# Mutations in a minibinder against a dihydrofolate reductase

A surface that mixes acidic side chains with prolines, a methionine and aromatic rings poses a chemical problem: a binder must cover the nonpolar patches without leaving the neighboring charges unpaired. The site examined here, on dihydrofolate reductase from an unclassified Markadamsvirinae virus, was such a surface. All structures and binding outcomes were predicted from computer models of the complex, and none was measured.

Target sequence: MIVGLYAVGQNGEFGLNGRLPWGSFPEELAAFNDILESNKGYHILVGYKTWSTLPTSVKKRLAGLKYSILVYAERKTRELLELSKLPNVTVITKLDYSLKDFLKDSLALVIGGASLLEECLDQGILDGCYISTVVNKDPGRIGFECDTALLPPLWDEIHMPPATVFVVASGENENLSFVQEYHYFGTV

Starting binder: NQEQKEIVAQIKQLRRDFHAENADLYAEYRANYGSAELREELAEVGVDYFEQMNDLKKQLKDAYQ

Predicted structure:
């Protein structure tokens, strides 16, 4: 299975200067980490740009949870060849049905970025998503500043109800609230 | 491989067309996030879309070697 795991603002806000648009939200981070703990030993699918900007502490956490890392890039570079020397990292250059055949009965969590999530959906290989929707509680503001958003078709399609949606977690603090949902699209 | 590319192009087009046809309903849902009534309304208008999408995904699986 190939399943998204990400957070968005209520208007599809995905990123701001390589960080989350809402900044720090420890309650939502705890929910994200619970999904990682529940699926330890499977795969992470991530774009090269997102992987290269992840903090060392996050990379260590993924290794400690025994994740196999699938790094997607459109072109092989010298930097990508060096990545493939790491024991738990595999570089892939194609996002097509062969990836589902490679995974078989296993799981890959797609954690970003926005263009990788969209490409998985466009390729018809995305089976579902864990989505945290973050809401700004400030009555004078609707949403968050961002420089990266999920495209309206991708965001709207993921939020469009297939037959099955489950609330996985929720929480809030003074300024922010979130609901984490699992959306299942169906596997053919 | 050319058959696969054509099926992927149809998946993209079906998705874009559906969202364009239902843009007002999606905008209402974003303004009223979490509305069970609007979710159900989206599910009703999406029945044929999901059938077509699942058929295209089946064709894509069958075209894989």
């Amino acid at each position: 299975m190939i399943v998204g795991l990400y957070a968005v603002g209520q208007n599809g806000e995905f990123g701001l200067n390589g960080r989350l648009p809402w900044g720090s939200f420890p309650e939502e981070l705890a929910a994200f980490n619970d999904i990682l703990e529940s699926n330890k030993g499977y795969h992470i699918l991530v774009g090269y740009k997102t992987w290269s900007t992840l903090p060392t502490s996050v990379k260590k956490r993924l290794a400690g949870l025994k994740y196999s890392i699938l790094v997607y890039a459109e072109r092989k570079t010298r930097e990508l060849l060096e990545l493939s020397k790491l024991p738990n990292v595999t570089v892939i250059t194609k996002l097509d049905y062969s990836l589902k055949d490679f995974l078989k009965d296993s799981l890959a969590l797609v954690i970003g970025g926005a263009s990788l999530l969209e490409e998985c959906l466009d390729q018809g290989i995305l089976d579902g998503c864990y989505i945290s929707t973050v809401v700004n509680k400030d009555p004078g503001r609707i949403g968050f500043e961002c420089d990266t958003a999920l495209l309206p078709p991708l965001w709207d399609e993921i939020h469009m109800p297939p037959a099955t949606v489950f609330v996985v977690a929720s929480g809030e603090n003074e300024n922010l609230s979130f609901v984490q949902e699992y959306h299942y699209f169906g596997t053919v | 491989n050319q058959e696969q590319k054509e099926i992927v192009a149809q998946i993209k087009q079906l998705r874009r067309d559906f969202h364009a046809e239902n843009a007002d309903l999606y905008a209402e849902y974003r303004a009223n996030y979490g509305s069970a009534e609007l979710r159900e309304e989206l599910a009703e208008v999406g029945v044929d879309y999901f059938e077509q999408m699942n058929d295209l995904k089946k064709q894509l699986k069958d075209a894989y070697q």

The 65-residue binder met the target with two helices and the loop between them. Each variant carried one binder mutation and was compared with its parent, the best design up to that point.

## Tyrosine 64 to leucine

Tyr64, in the binder's second helix, rested against target Tyr97 and Ser98. Our model suggested that changing it to leucine hindered recognition of the target. The variant could not be placed reliably, so any role for the lost ring remained an inference.

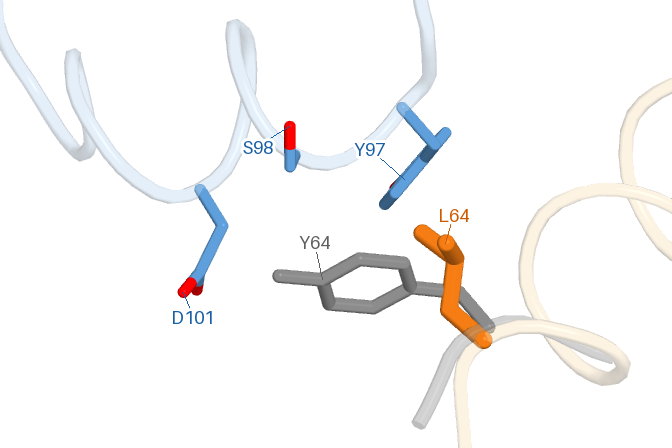
Tyrosine 64 (gray, old side chain) to leucine (orange, new side chain) near target Tyr97, Ser98 and Asp101 (blue), with the variant overlaid on the parent's pose. Each close-up shows one of several predicted models, with close polar atoms joined by dashes; the text goes by what most predictions agree on, which may be fewer bonds.

## Asparagine 54 to tyrosine

Asn54, in the second helix, only grazed target Phe185 and Val188. With tyrosine here, the binder was predicted to bind about as tightly, and the parent was retained. The ring lay against target Val188, but the pose shifted and binder Arg15 lost target Glu157, perhaps offsetting the gain.

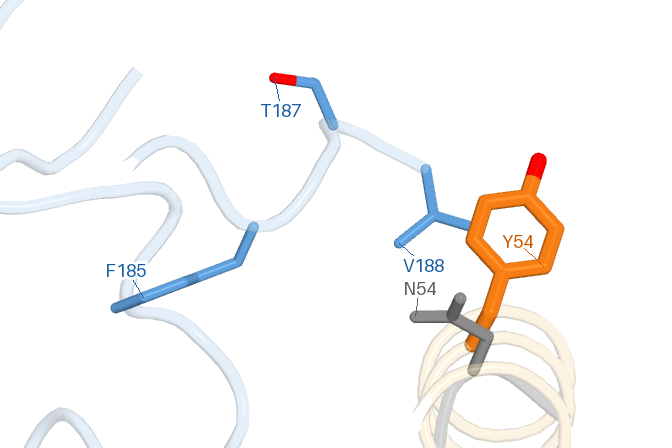
Asparagine 54 to tyrosine, with target Phe185, Thr187 and Val188.

## Tyrosine 26 to phenylalanine

Tyr26, in the first helix, lay against target Asp156 and Met160. For the phenylalanine variant, predicted binding was better, and it became the parent. The ring kept both contacts, while binder His19 gained a hydrogen bond to target Glu157 and binder Arg15 lost its salt bridge there. Removing the hydroxyl may have avoided the cost of burying a polar group without a partner.

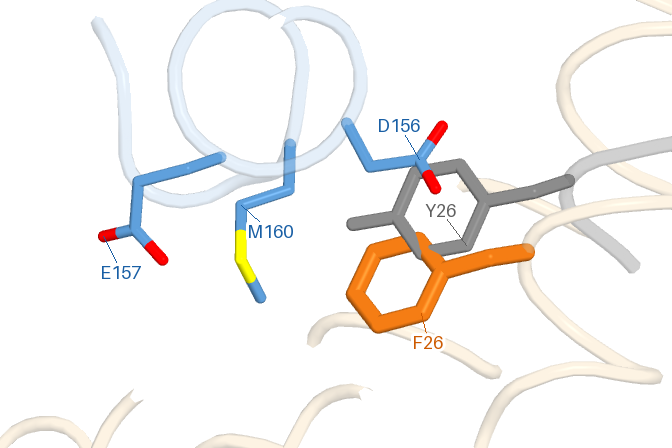
Tyrosine 26 to phenylalanine, with target Asp156, Glu157 and Met160.

## Tyrosine 64 to glutamate

In this parent, Tyr64 touched target Tyr97, Ser98 and Asp101. Grafting in glutamate greatly loosened the binder's modeled grip. Glu64 still reached target Tyr97 but brought a negative charge close to Asp101, probably adding repulsion to the loss of the ring.

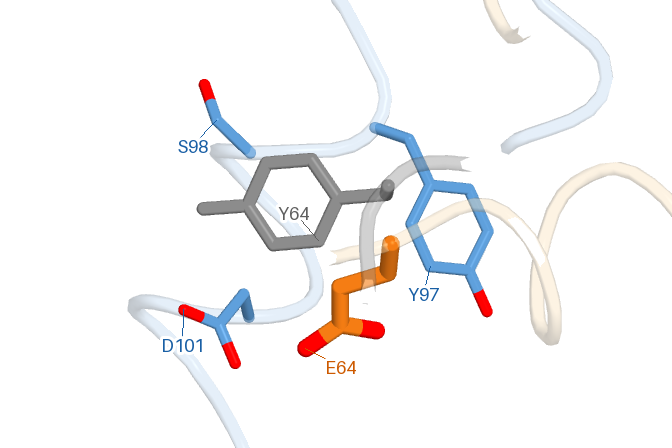
Tyrosine 64 to glutamate, with target Tyr97, Ser98 and Asp101.

## Histidine 19 to glutamine

His19, in the first helix, touched target Asp156 and hydrogen-bonded to Glu157. Relative to the parent, glutamine gave a roughly equivalent binder in the prediction and was not adopted. Gln19 instead contacted target Pro153 and bonded to its backbone, apparently trading one polar contact for another.

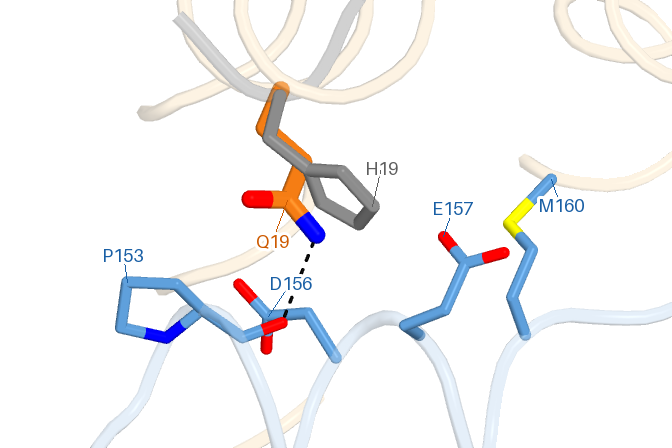
Histidine 19 to glutamine, with target Pro153, Asp156, Glu157 and Met160.

## Histidine 19 to tryptophan

The same histidine, with its contacts to target Asp156 and Glu157, was next changed to tryptophan. Our model suggested that this hindered recognition. Trp19 touched only target Glu157 and made no hydrogen bond, so the larger ring may have been poorly placed for this polar patch.

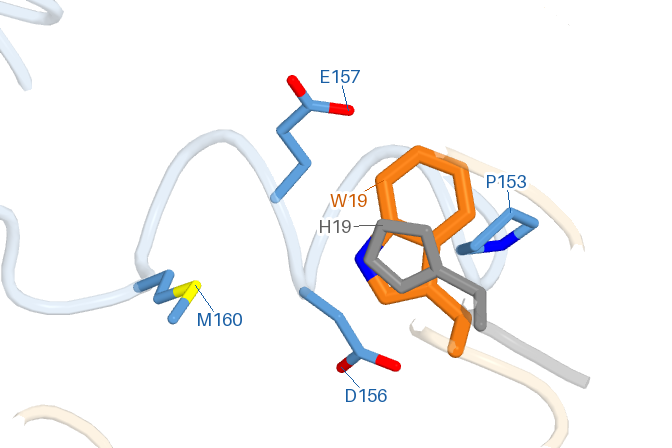
Histidine 19 to tryptophan, with target Pro153, Asp156, Glu157 and Met160.

## Tyrosine 49 to aspartate

Tyr49, in the second helix, lay against target Glu157 and hydrogen-bonded to it. With aspartate here, the binder was predicted to bind less tightly. Asp49 made no lasting contact, the pose moved, and binder Phe18 left target Met160. A short acid was probably a poor substitute for a long hydrogen-bond donor facing a glutamate.

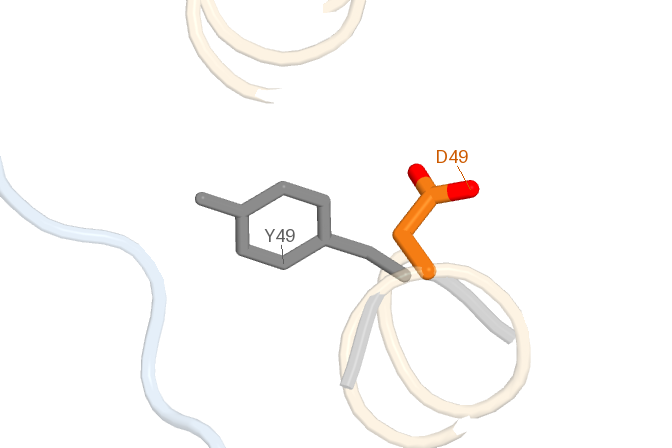
Tyrosine 49 to aspartate, with the parent overlaid on the variant's pose and no target residue near enough to draw.

## Lysine 12 to tyrosine

Lys12, in the first helix, touched target Asp122. For the tyrosine variant, computed binding was worse. Tyr12 kept that contact, but binder Arg15 lost its salt bridge to target Glu118. A positive charge probably suited this acidic stretch better than a neutral ring.

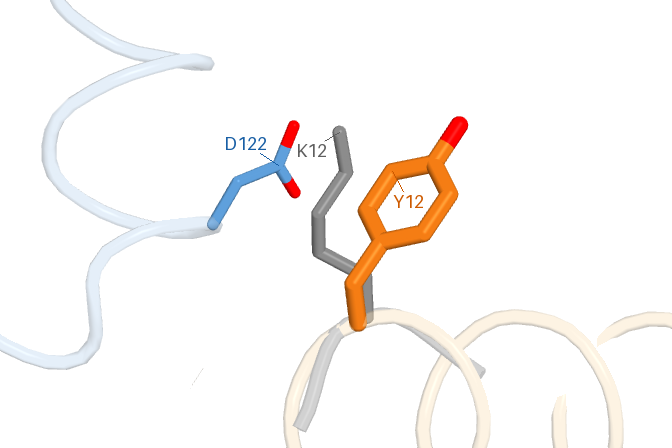
Lysine 12 to tyrosine, with target Asp122.

## Phenylalanine 26 to valine

Phe26 covered target Asp156 and Met160. Grafting valine onto the parent greatly loosened its predicted grip. Val26 had no persistent target contact and was presumably too short to reach the surface that both aromatic residues had covered.

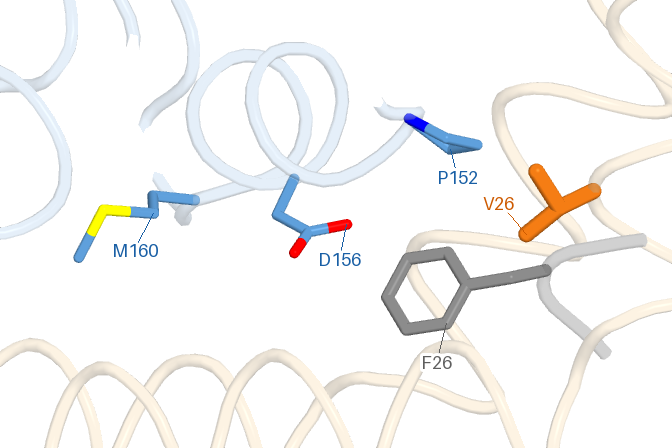
Phenylalanine 26 to valine, with target Pro152, Asp156 and Met160.

## Tyrosine 33 to proline

Tyr33, in the binder's loop, rested on target Trp155 and His159 and hydrogen-bonded to Glu181. Relative to the parent, proline made a poorer binder in the model. Pro33 held none of these contacts, and binder Arg30 lost packing against target Pro152 and Asp156. Proline lacked the reach and the hydroxyl, and may also have distorted the loop.

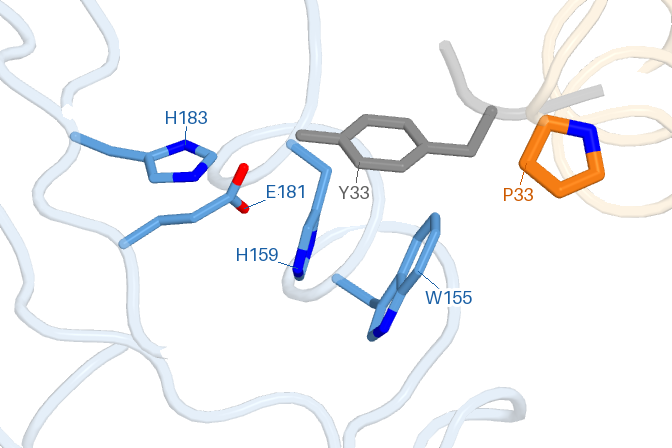
Tyrosine 33 to proline, with target Trp155, His159, Glu181 and His183.

## Leucine 42 to lysine

Leu42, in the second helix, sat against target Pro161. Our model suggested that lysine here hindered recognition. Lys42 contacted target Met160 instead, where a long, charged side chain was probably ill suited to the nonpolar surface.

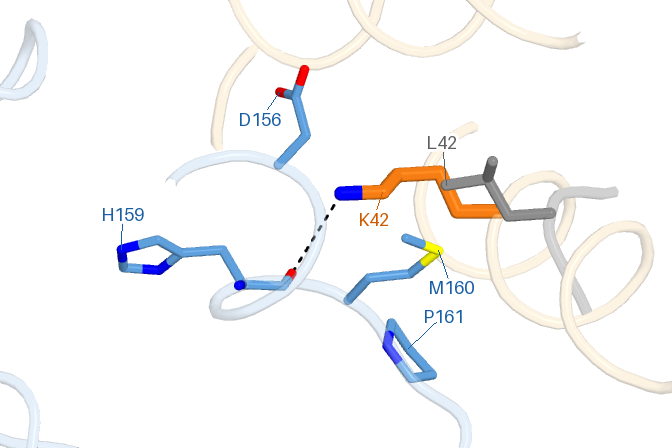
Leucine 42 to lysine, with target Asp156, His159, Met160 and Pro161.

## Arginine 30 to histidine

Arg30, in the first helix, lay along target Pro152, Trp155 and Asp156 and formed a salt bridge with the aspartate. With histidine here, the binder was predicted to bind far less tightly. No dependable pose emerged, but the shorter, mostly neutral histidine was unlikely to supply both the packing and the charge pair.

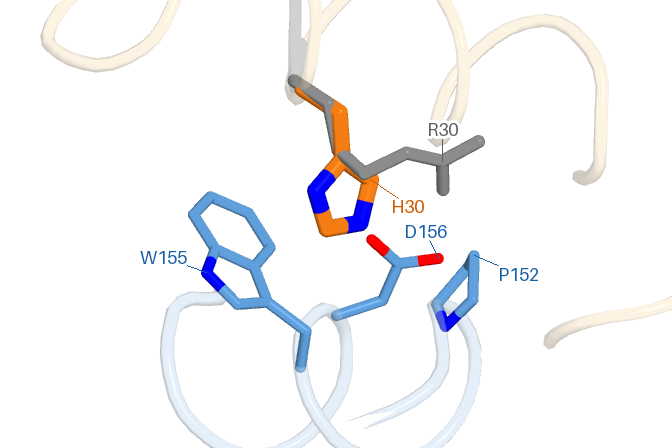
Arginine 30 to histidine near target Pro152, Trp155 and Asp156, with the variant overlaid on the parent's pose.

## Phenylalanine 50 to histidine

Phe50, in the second helix, covered target Met160, Pro161 and Pro162. For the histidine variant, predicted binding was better, and it became the parent. His50 kept Met160 and Pro162 and hydrogen-bonded to the Pro161 backbone, while binder Tyr29 gained contact with target Trp155. A smaller, polar ring may have suited a patch that exposed backbone among nonpolar side chains.

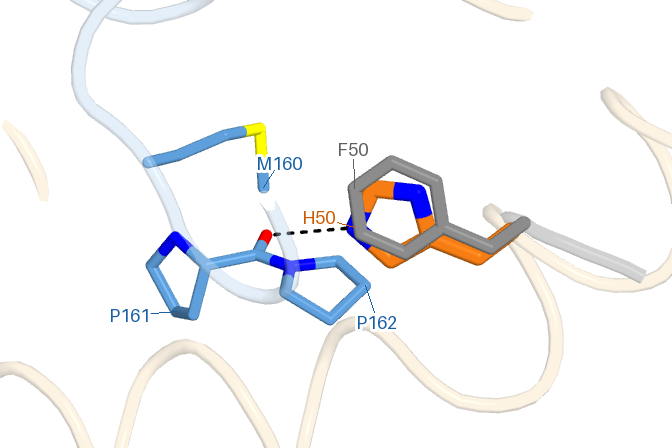
Phenylalanine 50 to histidine, with target Met160, Pro161 and Pro162.

## Lysine 61 to aspartate

Lys61, in the second helix, rested on target Tyr97. Grafting aspartate onto the parent loosened its modeled grip. Asp61 kept the contact and added a hydrogen bond to Tyr97, but binder Lys57 lost target Val188. Reversing the charge against an acidic target may have cost more than the new bond returned.

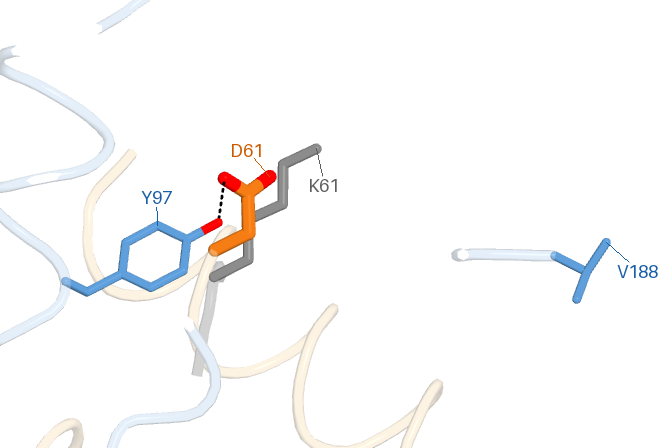
Lysine 61 to aspartate, with target Tyr97 and Val188.

## Leucine 42 to alanine

Leu42 still sat against target Pro161. Relative to the parent, alanine made a far better binder in the prediction, and this variant became the parent. Ala42 only brushed target Met160 and Pro161. Elsewhere, binder Ile11 reached target Asp122, binder Arg15 regained its salt bridge to target Glu118, and binder Tyr33 moved its hydrogen bond from target Glu181 to Thr133. Removing bulk may have let the binder settle more favorably, consistent with the lysine result.

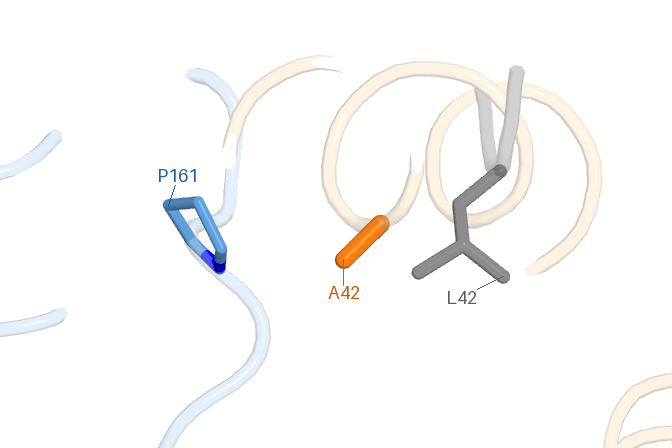
Leucine 42 to alanine, with target Pro161.

## Histidine 50 to phenylalanine

His50 now touched target Met160 and Pro162, without its earlier backbone hydrogen bond. Our model suggested that restoring phenylalanine strongly hindered recognition. Phe50 touched the same two residues, so the local contacts did not explain the result. Binder Tyr29 lost packing on target Trp155 and His159, and binder Tyr33 lost its bond to target Thr133, suggesting an indirect effect.

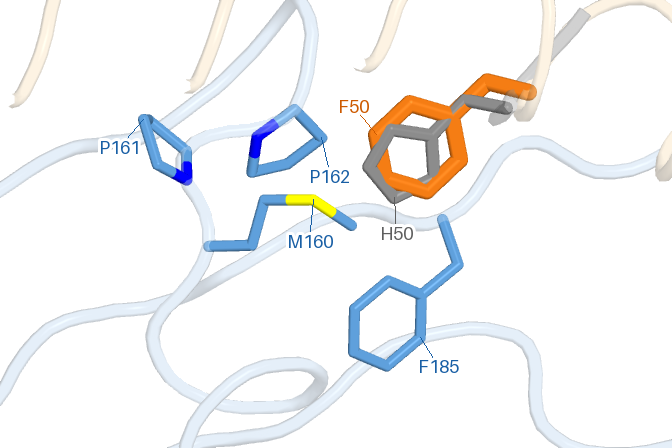
Histidine 50 to phenylalanine, with target Met160, Pro161, Pro162 and Phe185.

## Histidine 19 to glutamine

In this parent, His19 touched target Pro153 and Glu157 and hydrogen-bonded to the latter. With glutamine here, the binder was predicted to bind far less tightly. Gln19 kept the Pro153 contact and the hydrogen bond, but binder Tyr29 lost target His159 and binder Tyr49 lost packing on target Glu157. The same mutation had been neutral earlier, so its effect apparently depended on the surrounding residues.

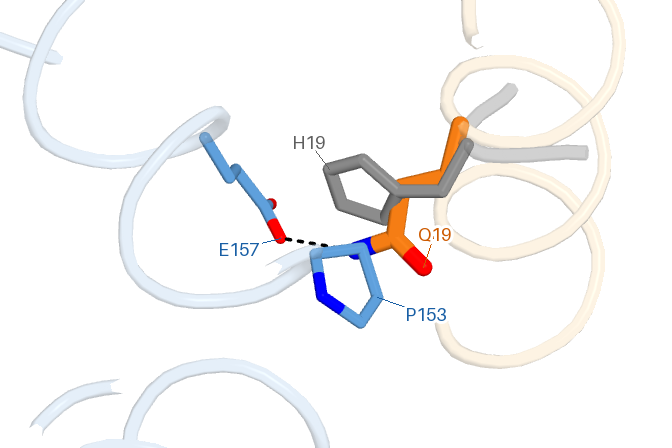
Histidine 19 to glutamine, with target Pro153 and Glu157.

## The resulting design

The best design carried tyrosine 26 to phenylalanine, phenylalanine 50 to histidine and leucine 42 to alanine. It was predicted to bind far better than the starting binder, with a confidently modeled interface.

Final binder: NQEQKEIVAQIKQLRRDFHAENADLFAEYRANYGSAELREEAAEVGVDYHEQMNDLKKQLKDAYQ

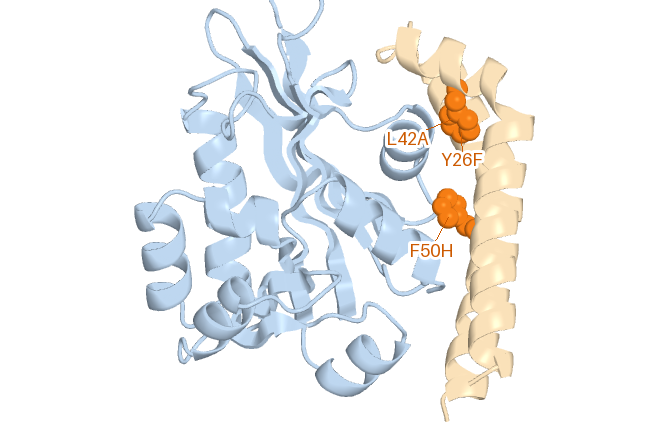
The final complex, with the target in pale blue, the binder in pale orange and side chains that differ from the start as orange spheres.

## What the predictions favored at this site

The modeled interface centered on the target stretch from Pro152 to Pro162. There the predictions favored an aromatic ring without a hydroxyl at binder position 26, a long cation at 30 paired with target Asp156, and histidine at 50 against target Met160 and Pro162. They favored a small residue at 42, beside target Pro161. Target Glu157 was best served by hydrogen-bond donors, binder His19 and Tyr49, and binder Tyr33 offered both a ring for target Trp155 and His159 and a hydroxyl for target Thr133.

At the flanks, the predictions favored lysine at binder position 12 near target Asp122, and Lys61 and Tyr64 against target Tyr97. Binder Arg15 bridged three target acids but was never mutated. The changes to avoid were acids at binder positions 49, 61 and 64, added bulk at 19, long side chains at 42, and shorter replacements for the residues at 26, 30, 33 and 64.